Engineer: The target is a coiled coil domain-containing protein from a Gammaproteobacteria bacterium.

Target sequence: MSNREKHEDTLQAQLDGWNTELENLKEKAKLAEINLQLEYYTLIDELKLELEQANRKLEVLKGSSDEKWEALKTDIKITWDSVEDLIKSITLP

Starting minibinder sequence: PMHLKLLLETVRARRMIREIDEAGGGSPAARARRARIQAILERAKELLKRPRVTEDDVREVRQLLAN

Folding the sequences together gives this model.
């Protein structure tokens, strides 16, 4: 397995884990009191948006030429950092 | 649920930054506004790390974003 393939697999595993966290948040929203549900769905919508962006960027990275791969890897890190930051904020200490 | 309320302010800040970036974001005024909102986001994230988020914390961040 090449270094590129290992990096892409790591990013995919992170993305899969974040999609699980999104499902956990949806379940939490279902159990929430009615007066909090809109707030949870606002949070769910934001996380969903960022994960959709992350998925699109990963597919572009996987399909890229070796020449473009390094630049795309740098760009995708911005998105991964943003999602990581949001997930950490959502996850209660 | 002050944690949830403060977390929603971070979502608002993230959306404001995204809107600036999508609008081109390169003018000195746009860069200054973006930097201000980024600082507010960092303040809100620091408050979220505390063991207790207060109503005053939420109000502070809301007021900062309204300006």
């Amino acid at each position: 397995m090449s270094n590129r393939e290992k990096h892409e697999d790591t990013l995919q595993a992170q993305l899969d884990g974040w999609n699980t966290e999104l499902e956990n948040l949806k379940e939490k929203a279902k159990l929430a009191e009615i007066n909090l549900q809109l707030e949870y769905y606002t949070l769910i919508d934001e996380l969903k948006l960022e994960l959709e962006q992350a998925n699109r960027k990963l597919e572009v990275l996987k399909g890229s030429s070796d020449e473009k791969w390094e630049a795309l890897k740098t760009d995708i890190k911005i998105t991964w950092d943003s999602v990581e930051d949001l997930i950490k904020s959502i996850t209660l200490p | 649920p002050m944690h949830l309320k403060l977390l929603l302010e971070t979502v608002r800040a993230r959306r404001m930054i995204r809107e600036i970036d999508e609008a081109g974001g390169g003018s000195p005024a746009a860069r200054a506004r973006r930097a201000r909102i980024q600082a507010i986001l960092e303040r809100a994230k620091e408050l979220l790390k505390r063991p207790r988020v207060t109503e005053d914390d939420v109000r502070e961040v809301r007021q900062l974003l309204a300006n």

Analyst: All structures and binding outcomes here are computed predictions, not experimental measurements.

Engineer: What happens with Leu4→Val, early in the binder's first helix?

Analyst: Predicted binding is weaker. Leucine rests against the target's Leu36, Glu39 and Tyr40, whereas valine keeps only Glu39, probably because it is too short to span that patch. Binder Arg14 also loses its salt bridge to target Glu50. The starting design remains our reference.

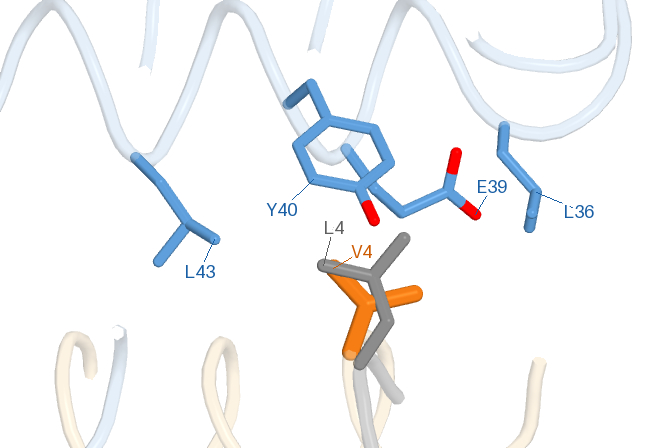
Leu4→Val, with the old side chain in gray, the new one in orange, and target Leu36, Glu39, Tyr40 and Leu43 in blue. Dashes in these pictures mark polar contacts in a single prediction; some don't hold up in repeat predictions, and the text doesn't count them.

Engineer: And Leu7→Lys, a turn further along?

Analyst: That mutant is far inferior by the score. Leucine lies against target Ser89 and Ile90, and with lysine the binder can no longer be placed reliably. A likely cause is the cost of burying a charge beside a hydrophobic side chain.

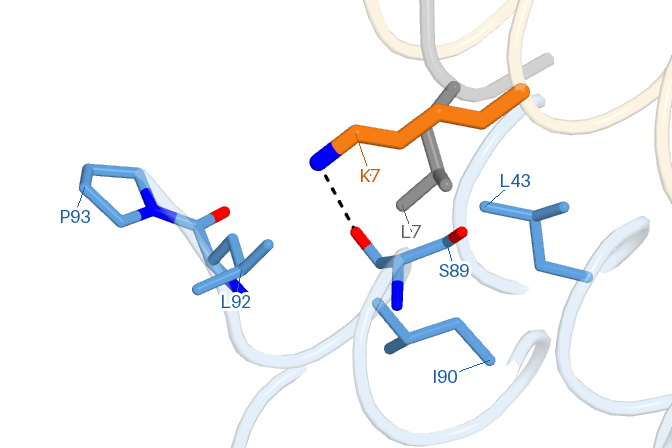
Leu7→Lys beside target Leu43, Ser89, Ile90, Leu92 and Pro93.

Engineer: What about Leu7→Phe?

Analyst: It also comes out far behind in the prediction. Leucine's contacts with target Ser89 and Ile90 give way to an uncertain binding arrangement. Hydrophobicity alone seems insufficient here, and a rigid aromatic ring may be too bulky.

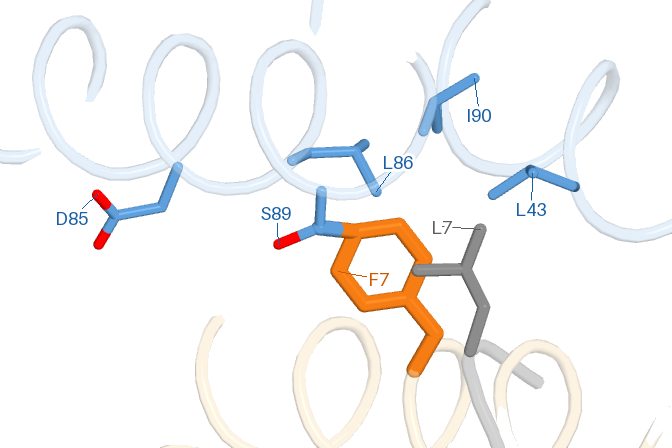
Leu7→Phe with target Leu43, Asp85, Leu86, Ser89 and Ile90.

Engineer: How does Lys45→Ala fare, in the binder's second helix?

Analyst: Predicted binding is about the same. Lysine touches target Asp85 and forms a salt bridge with it, while alanine makes no lasting contact. The pair appears dispensable, as salt bridges often are when water competes for the charges. The reference keeps Lys45.

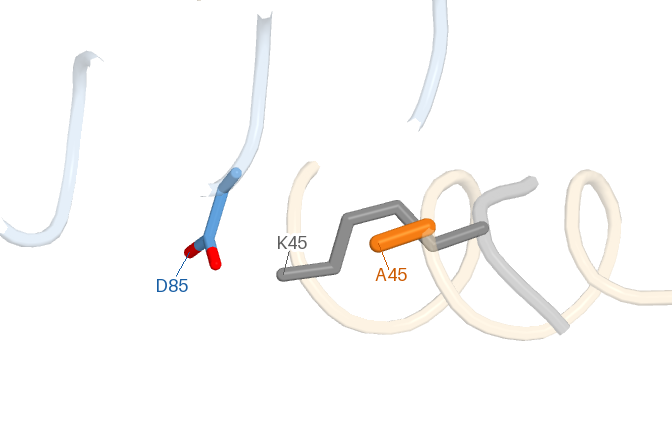
Lys45→Ala near target Asp85.

Engineer: Back in the first helix, what does Val11→Trp do?

Analyst: The modelled interaction gets weaker. Valine touches only target Glu46. Tryptophan also reaches target Leu43, Leu47, Leu86 and Ile90 and hydrogen-bonds to Ser89, but the binder shifts. Binder Arg14 settles against target Asp85 while losing its salt bridge to Glu50 and its hydrogen bonds to Ser82, and binder Glu22 pairs with target Lys57. Making room for the ring may cost more than the added contacts return.

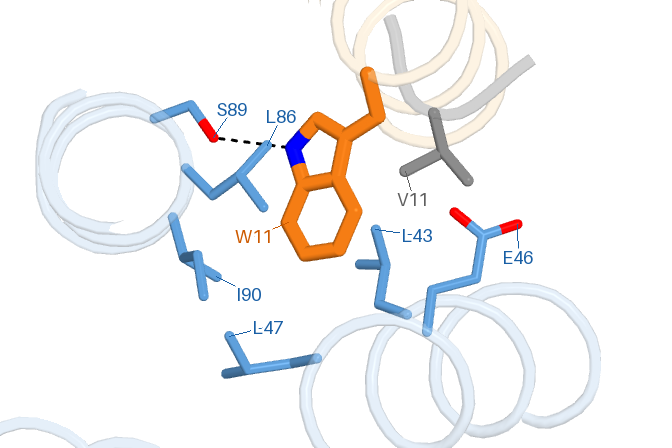
Val11→Trp among target Leu43, Glu46, Leu47, Leu86, Ser89 and Ile90.

Engineer: And Arg12→Pro, next door?

Analyst: This mutant is superior by the score and becomes the reference. Neither residue has a steady contact with the target. Elsewhere, binder Arg14 gains contact with target Glu46, binder Arg18 with target Gln53, and binder Asp21 forms a salt bridge to target Lys57. In exchange, the binder loses the links from its Leu4, Arg14 and Arg18 to the target's Leu36, Ser82 backbone and Glu50, respectively. Proline usually disrupts helices and might adjust this one's shape, but the contacts do not clearly explain the gain.

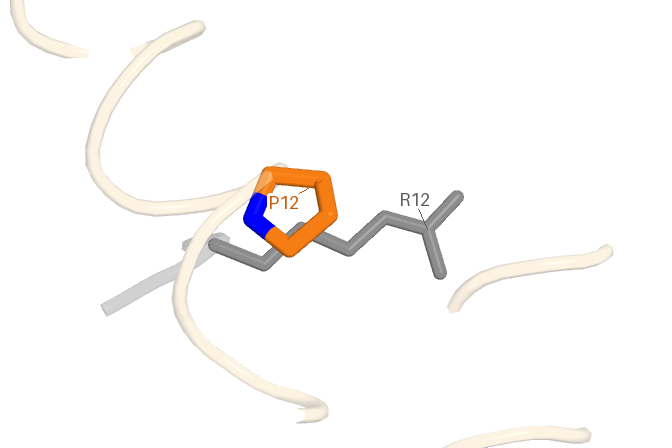
Arg12→Pro, with the old binder laid onto the new pose and no target residue close enough to draw.

Engineer: With proline in place, what follows from Arg14→Ser, midway along that helix?

Analyst: Predicted binding is much weaker. In the reference, arginine lies against target Glu46 and Leu86, forms a salt bridge to Glu50 and hydrogen-bonds to Ser82. The mutant has no dependable placement, plausibly because serine lacks both the reach and the charge.

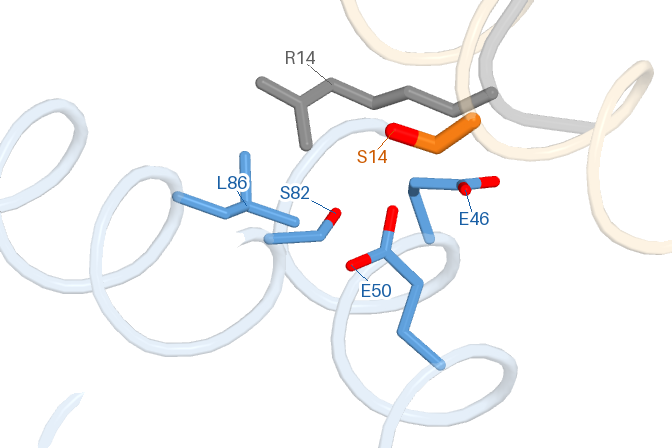
Arg14→Ser laid onto the reference pose, with target Glu46, Glu50, Ser82 and Leu86.

Engineer: How about Arg14→Ile?

Analyst: It too is far inferior by the score, and how it would dock is unclear. Isoleucine could in principle offer nonpolar surface to target Leu86, but it cannot replace arginine's polar bonds to target Glu50 and Ser82. The site seems to favor a long, positive side chain.

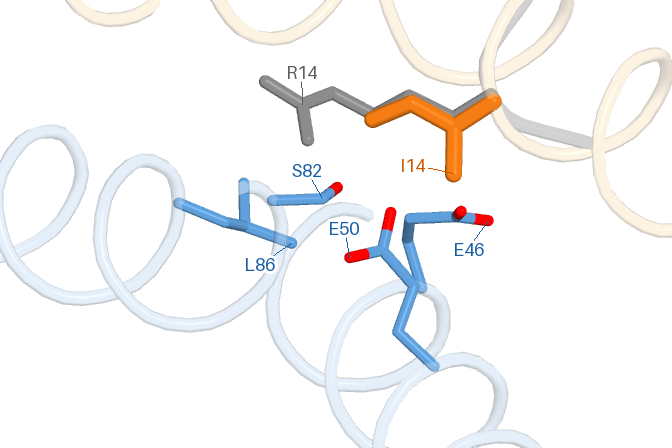
Arg14→Ile overlaid on the reference pose, beside target Glu46, Glu50, Ser82 and Leu86.

Engineer: Suppose the binder takes Pro1→Phe at its tip, Arg14→Phe and Arg18→Asn in the first helix, and Arg34→Glu in the second?

Analyst: The combination comes out far behind in the prediction, with no trustworthy bound structure. In the reference, binder Pro1 touches target Leu36, and binder Arg18 pairs with target Glu46 while touching Leu49 and Gln53. Binder Arg34 sits near the like charge of target Lys57. Losing the Arg14 contacts could be enough, given the other substitutions there, but these mutations cannot be judged separately.

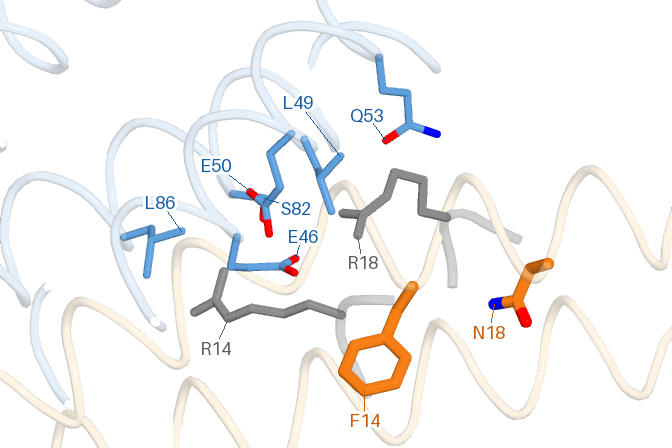
Arg14→Phe and Arg18→Asn laid onto the reference pose, with target Glu46, Leu49, Glu50, Gln53, Ser82 and Leu86.

Engineer: What does Arg15→Ala do by itself, in the first helix?

Analyst: The modelled interaction gets much weaker. Arginine forms salt bridges with target Asp45 and Glu46, and with alanine the binder's position becomes uncertain. That suggests this acidic patch needs a positive partner.

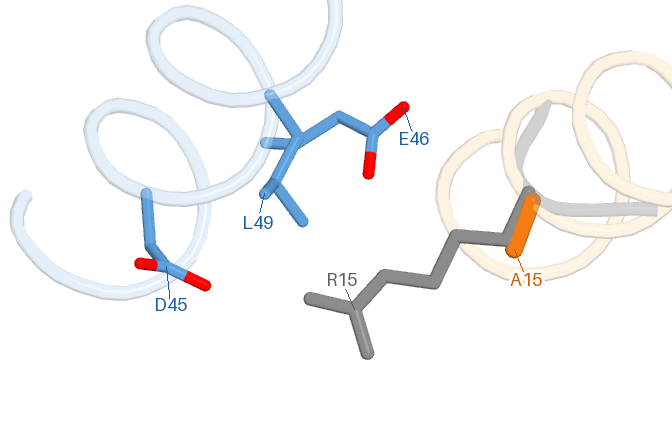
Arg15→Ala placed on the reference pose, with target Asp45, Glu46 and Leu49.

Engineer: And Leu8→Val, earlier in the same helix?

Analyst: Predicted binding is stronger, so Val8 joins Pro12 in the reference. Valine touches the same target residues as leucine: Glu39, Thr42 and Leu43. Binder Lys5 gains packing against target Glu39, and binder Leu7 against target Leu86. Binder Arg18 regains target Glu50 but leaves Leu49, while binder Arg14 loses its bonds to target Glu50 and Ser82. The smaller side chain may let the helix seat more comfortably.

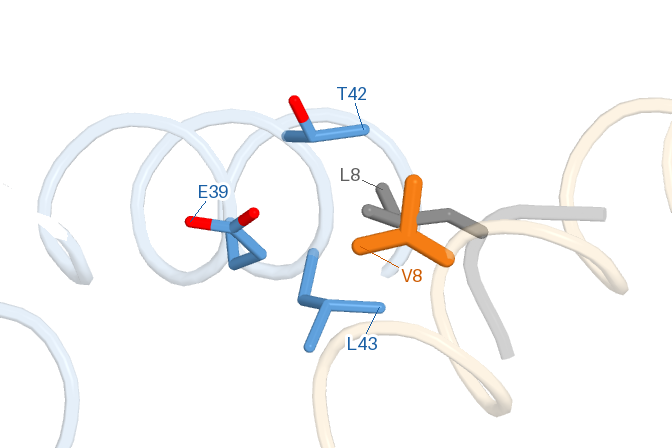
Leu8→Val against target Glu39, Thr42 and Leu43.

Engineer: What about His3→Tyr, Leu4→Tyr and Glu19→Asp in the binder's first helix, together with Glu46→Ala in its second?

Analyst: This mutant comes out ahead in the prediction, and all four mutations enter the reference. Where histidine only grazes target Ser89, Ile90 and Leu92, Tyr3 rests against target Ser89 and Pro93 and hydrogen-bonds to the Ser89 backbone. Tyr4 keeps leucine's contacts with target Glu39 and Tyr40 and adds Ile90, with a hydrogen bond to its backbone. Binder positions 19 and 46 have no steady target contact before or after, and binder Leu7 loses target Leu86. The tyrosines, each offering a ring and a hydroxyl, are plausible contributors, but no mutant isolates them.

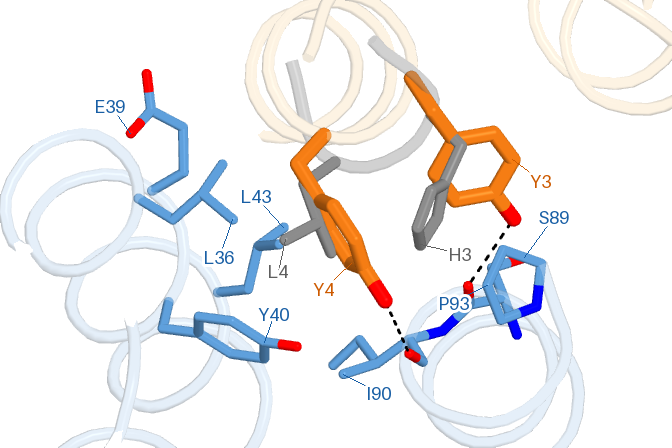
Leu4→Tyr and His3→Tyr with target Leu36, Glu39, Tyr40, Leu43, Ser89, Ile90 and Pro93.

Engineer: How does Lys5→Glu compare, just after those tyrosines?

Analyst: It is far inferior by the score. Lysine lies along target Glu39 and forms a salt bridge with it, whereas the mutant finds no convincing placement. Glutamate would turn that attraction into repulsion, though simply losing lysine may be enough.

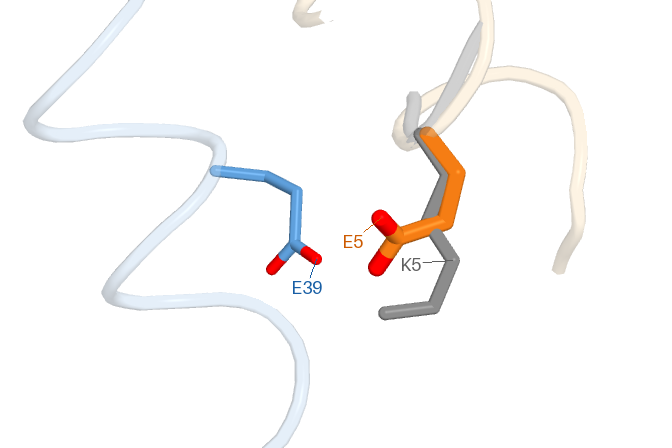
Lys5→Glu laid onto the reference pose, beside target Glu39.

Engineer: What happens with Arg34→Trp in the binder's second helix?

Analyst: Predicted binding is much weaker. Arginine only brushes target Ile78, and tryptophan makes no persistent contact. Binder Arg18 loses its salt bridge to target Glu50, and binder Lys45 its packing against target Asp85. The effect may be indirect, as these contacts hardly explain its size.

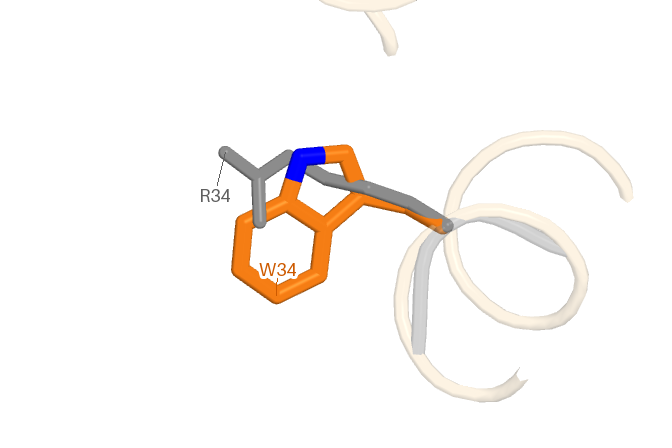
Arg34→Trp, with the old binder laid onto the new pose and no target residue near enough to show.

Engineer: And Glu22→Thr, late in the first helix?

Analyst: It comes out about level in the prediction. Glutamate skims target Gln53 and Arg56, and threonine skims only Gln53. Binder Arg14 gains a salt bridge to target Glu50 as binder Lys45 loses one to target Asp85. The position looks peripheral, and the reference keeps Glu22.

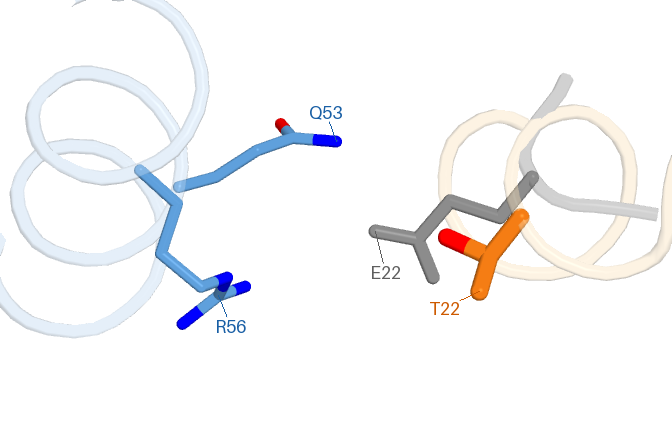
Glu22→Thr near target Gln53 and Arg56.

Engineer: Returning to binder position 5, what does Lys5→Tyr give?

Analyst: The modelled interaction gets much weaker, and the binding arrangement is unresolved. Tyrosine cannot reproduce lysine's salt bridge to target Glu39. Since it is neutral, repulsion is apparently not the only way to lose ground here.

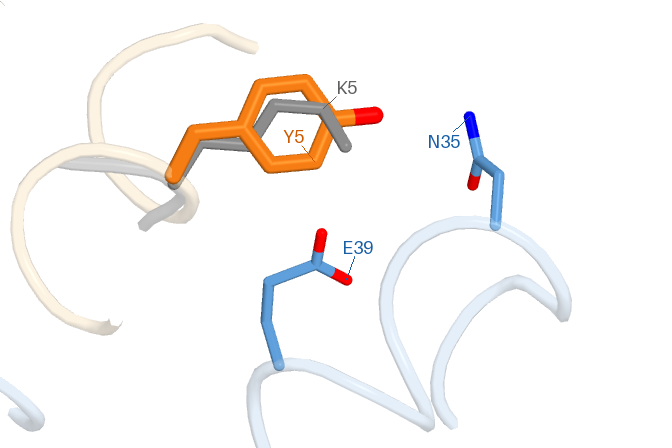
Lys5→Tyr overlaid on the reference pose, with target Asn35 and Glu39.

Engineer: What about Leu7→Glu in the same helix?

Analyst: That mutant falls far behind in the prediction. Leucine now touches target Leu43, Ser89 and Ile90. Glutamate trades Ile90 for Leu86 and hydrogen-bonds to Ser89. Binder Tyr3 loses its backbone hydrogen bond to target Ser89 and its contact with Pro93, while binder Tyr4 gains a bond to the target's Leu92 backbone. Binder Arg14 swaps target Asp85 for Glu50 and the Ser82 backbone. The new bonds probably cannot repay placing a charge among hydrophobic residues. Taken with lysine and phenylalanine, this points to a site suited to leucine's shape and nonpolar character.

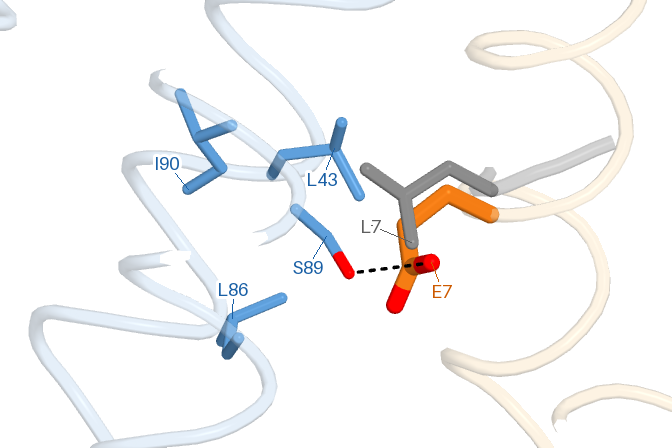
Leu7→Glu among target Leu43, Leu86, Ser89 and Ile90.

Engineer: How does the binder fare with Lys5→Asn?

Analyst: Predicted binding is far weaker, with no reliable docked structure. Asparagine is polar, but short and uncharged. All three replacements here remove the positive charge facing target Glu39, which is the simplest shared explanation.

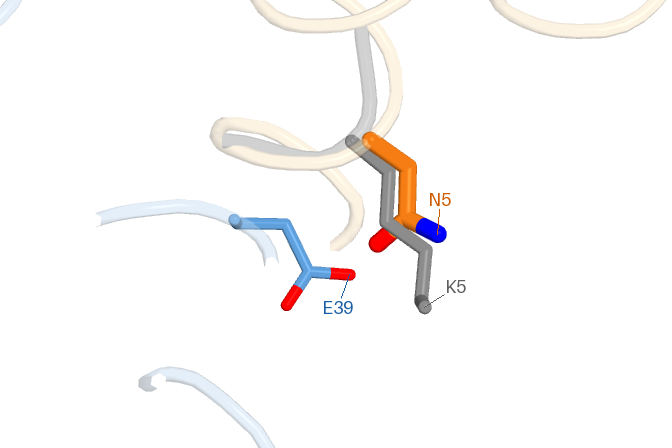
Lys5→Asn placed on the reference pose, next to target Glu39.

Engineer: And Arg15→Lys, further along the helix?

Analyst: It is about equal by the score, so the reference keeps Arg15. Arginine's salt bridges to target Asp45 and Glu46 become glancing contacts with those residues and Leu49. Set against the large loss with alanine, this suggests that a long, positive side chain matters more than exact salt-bridge geometry.

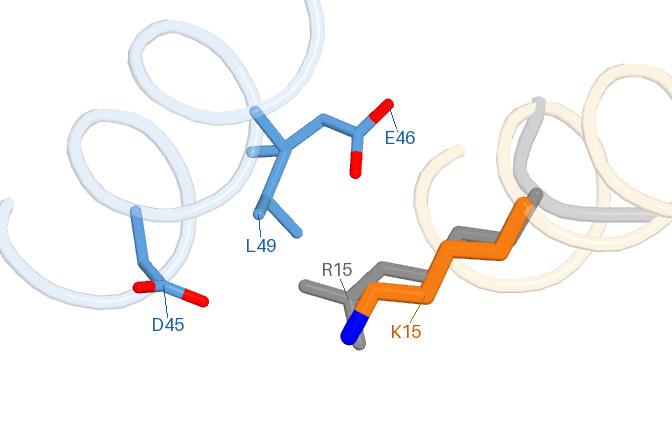
Arg15→Lys with target Asp45, Glu46 and Leu49.

Engineer: Which design is best overall?

Analyst: The current reference, carrying His3→Tyr, Leu4→Tyr, Leu8→Val, Arg12→Pro, Glu19→Asp and Glu46→Ala. Its predicted binding is much stronger than the starting design's, and its interface is modelled with confidence.

Final sequence: PMYYKLLVETVPARRMIRDIDEAGGGSPAARARRARIQAILERAKALLKRPRVTEDDVREVRQLLAN

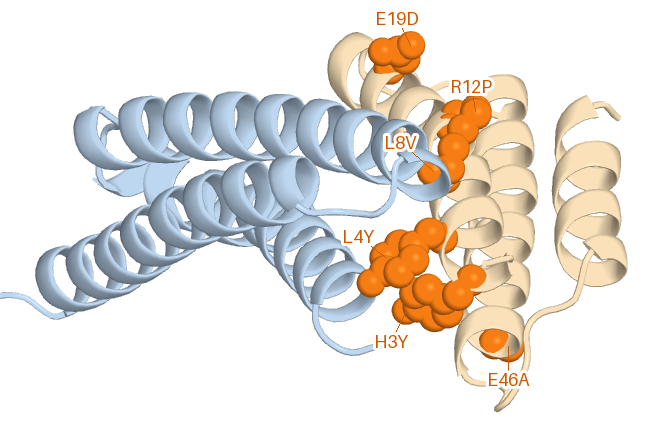
The whole final complex, with the target in pale blue, the binder in pale orange and side chains that differ from the start as orange spheres.

Engineer: So what does this target want from a binder?

Analyst: The predictions favor a helix that combines fitted packing with positive charge. For packing, they favor binder Leu7 against target Leu43, Ser89 and Ile90, with compact valines at binder positions 8 and 11. Binder Tyr3 and Tyr4 add hydrogen bonds to the target backbone, though their support comes only from a combined mutant.

For charge, they favor binder Lys5 facing target Glu39, binder Arg14 near target Glu46, Asp85 and Leu86, and arginine or lysine at binder position 15 beside target Asp45 and Glu46. Binder Arg18 pairs with target Glu46 and Glu50, but is never changed alone. Binder Lys45 and Glu22 appear more tolerant, and Pro12 is favored for unclear reasons.

The predictions argue against removing the positive charge at binder positions 5, 14 or 15, putting a charge or phenylalanine at 7, shrinking 4 to valine, or placing tryptophan at 11 or 34. As Val11→Trp shows, touching more of the target need not mean stronger predicted binding.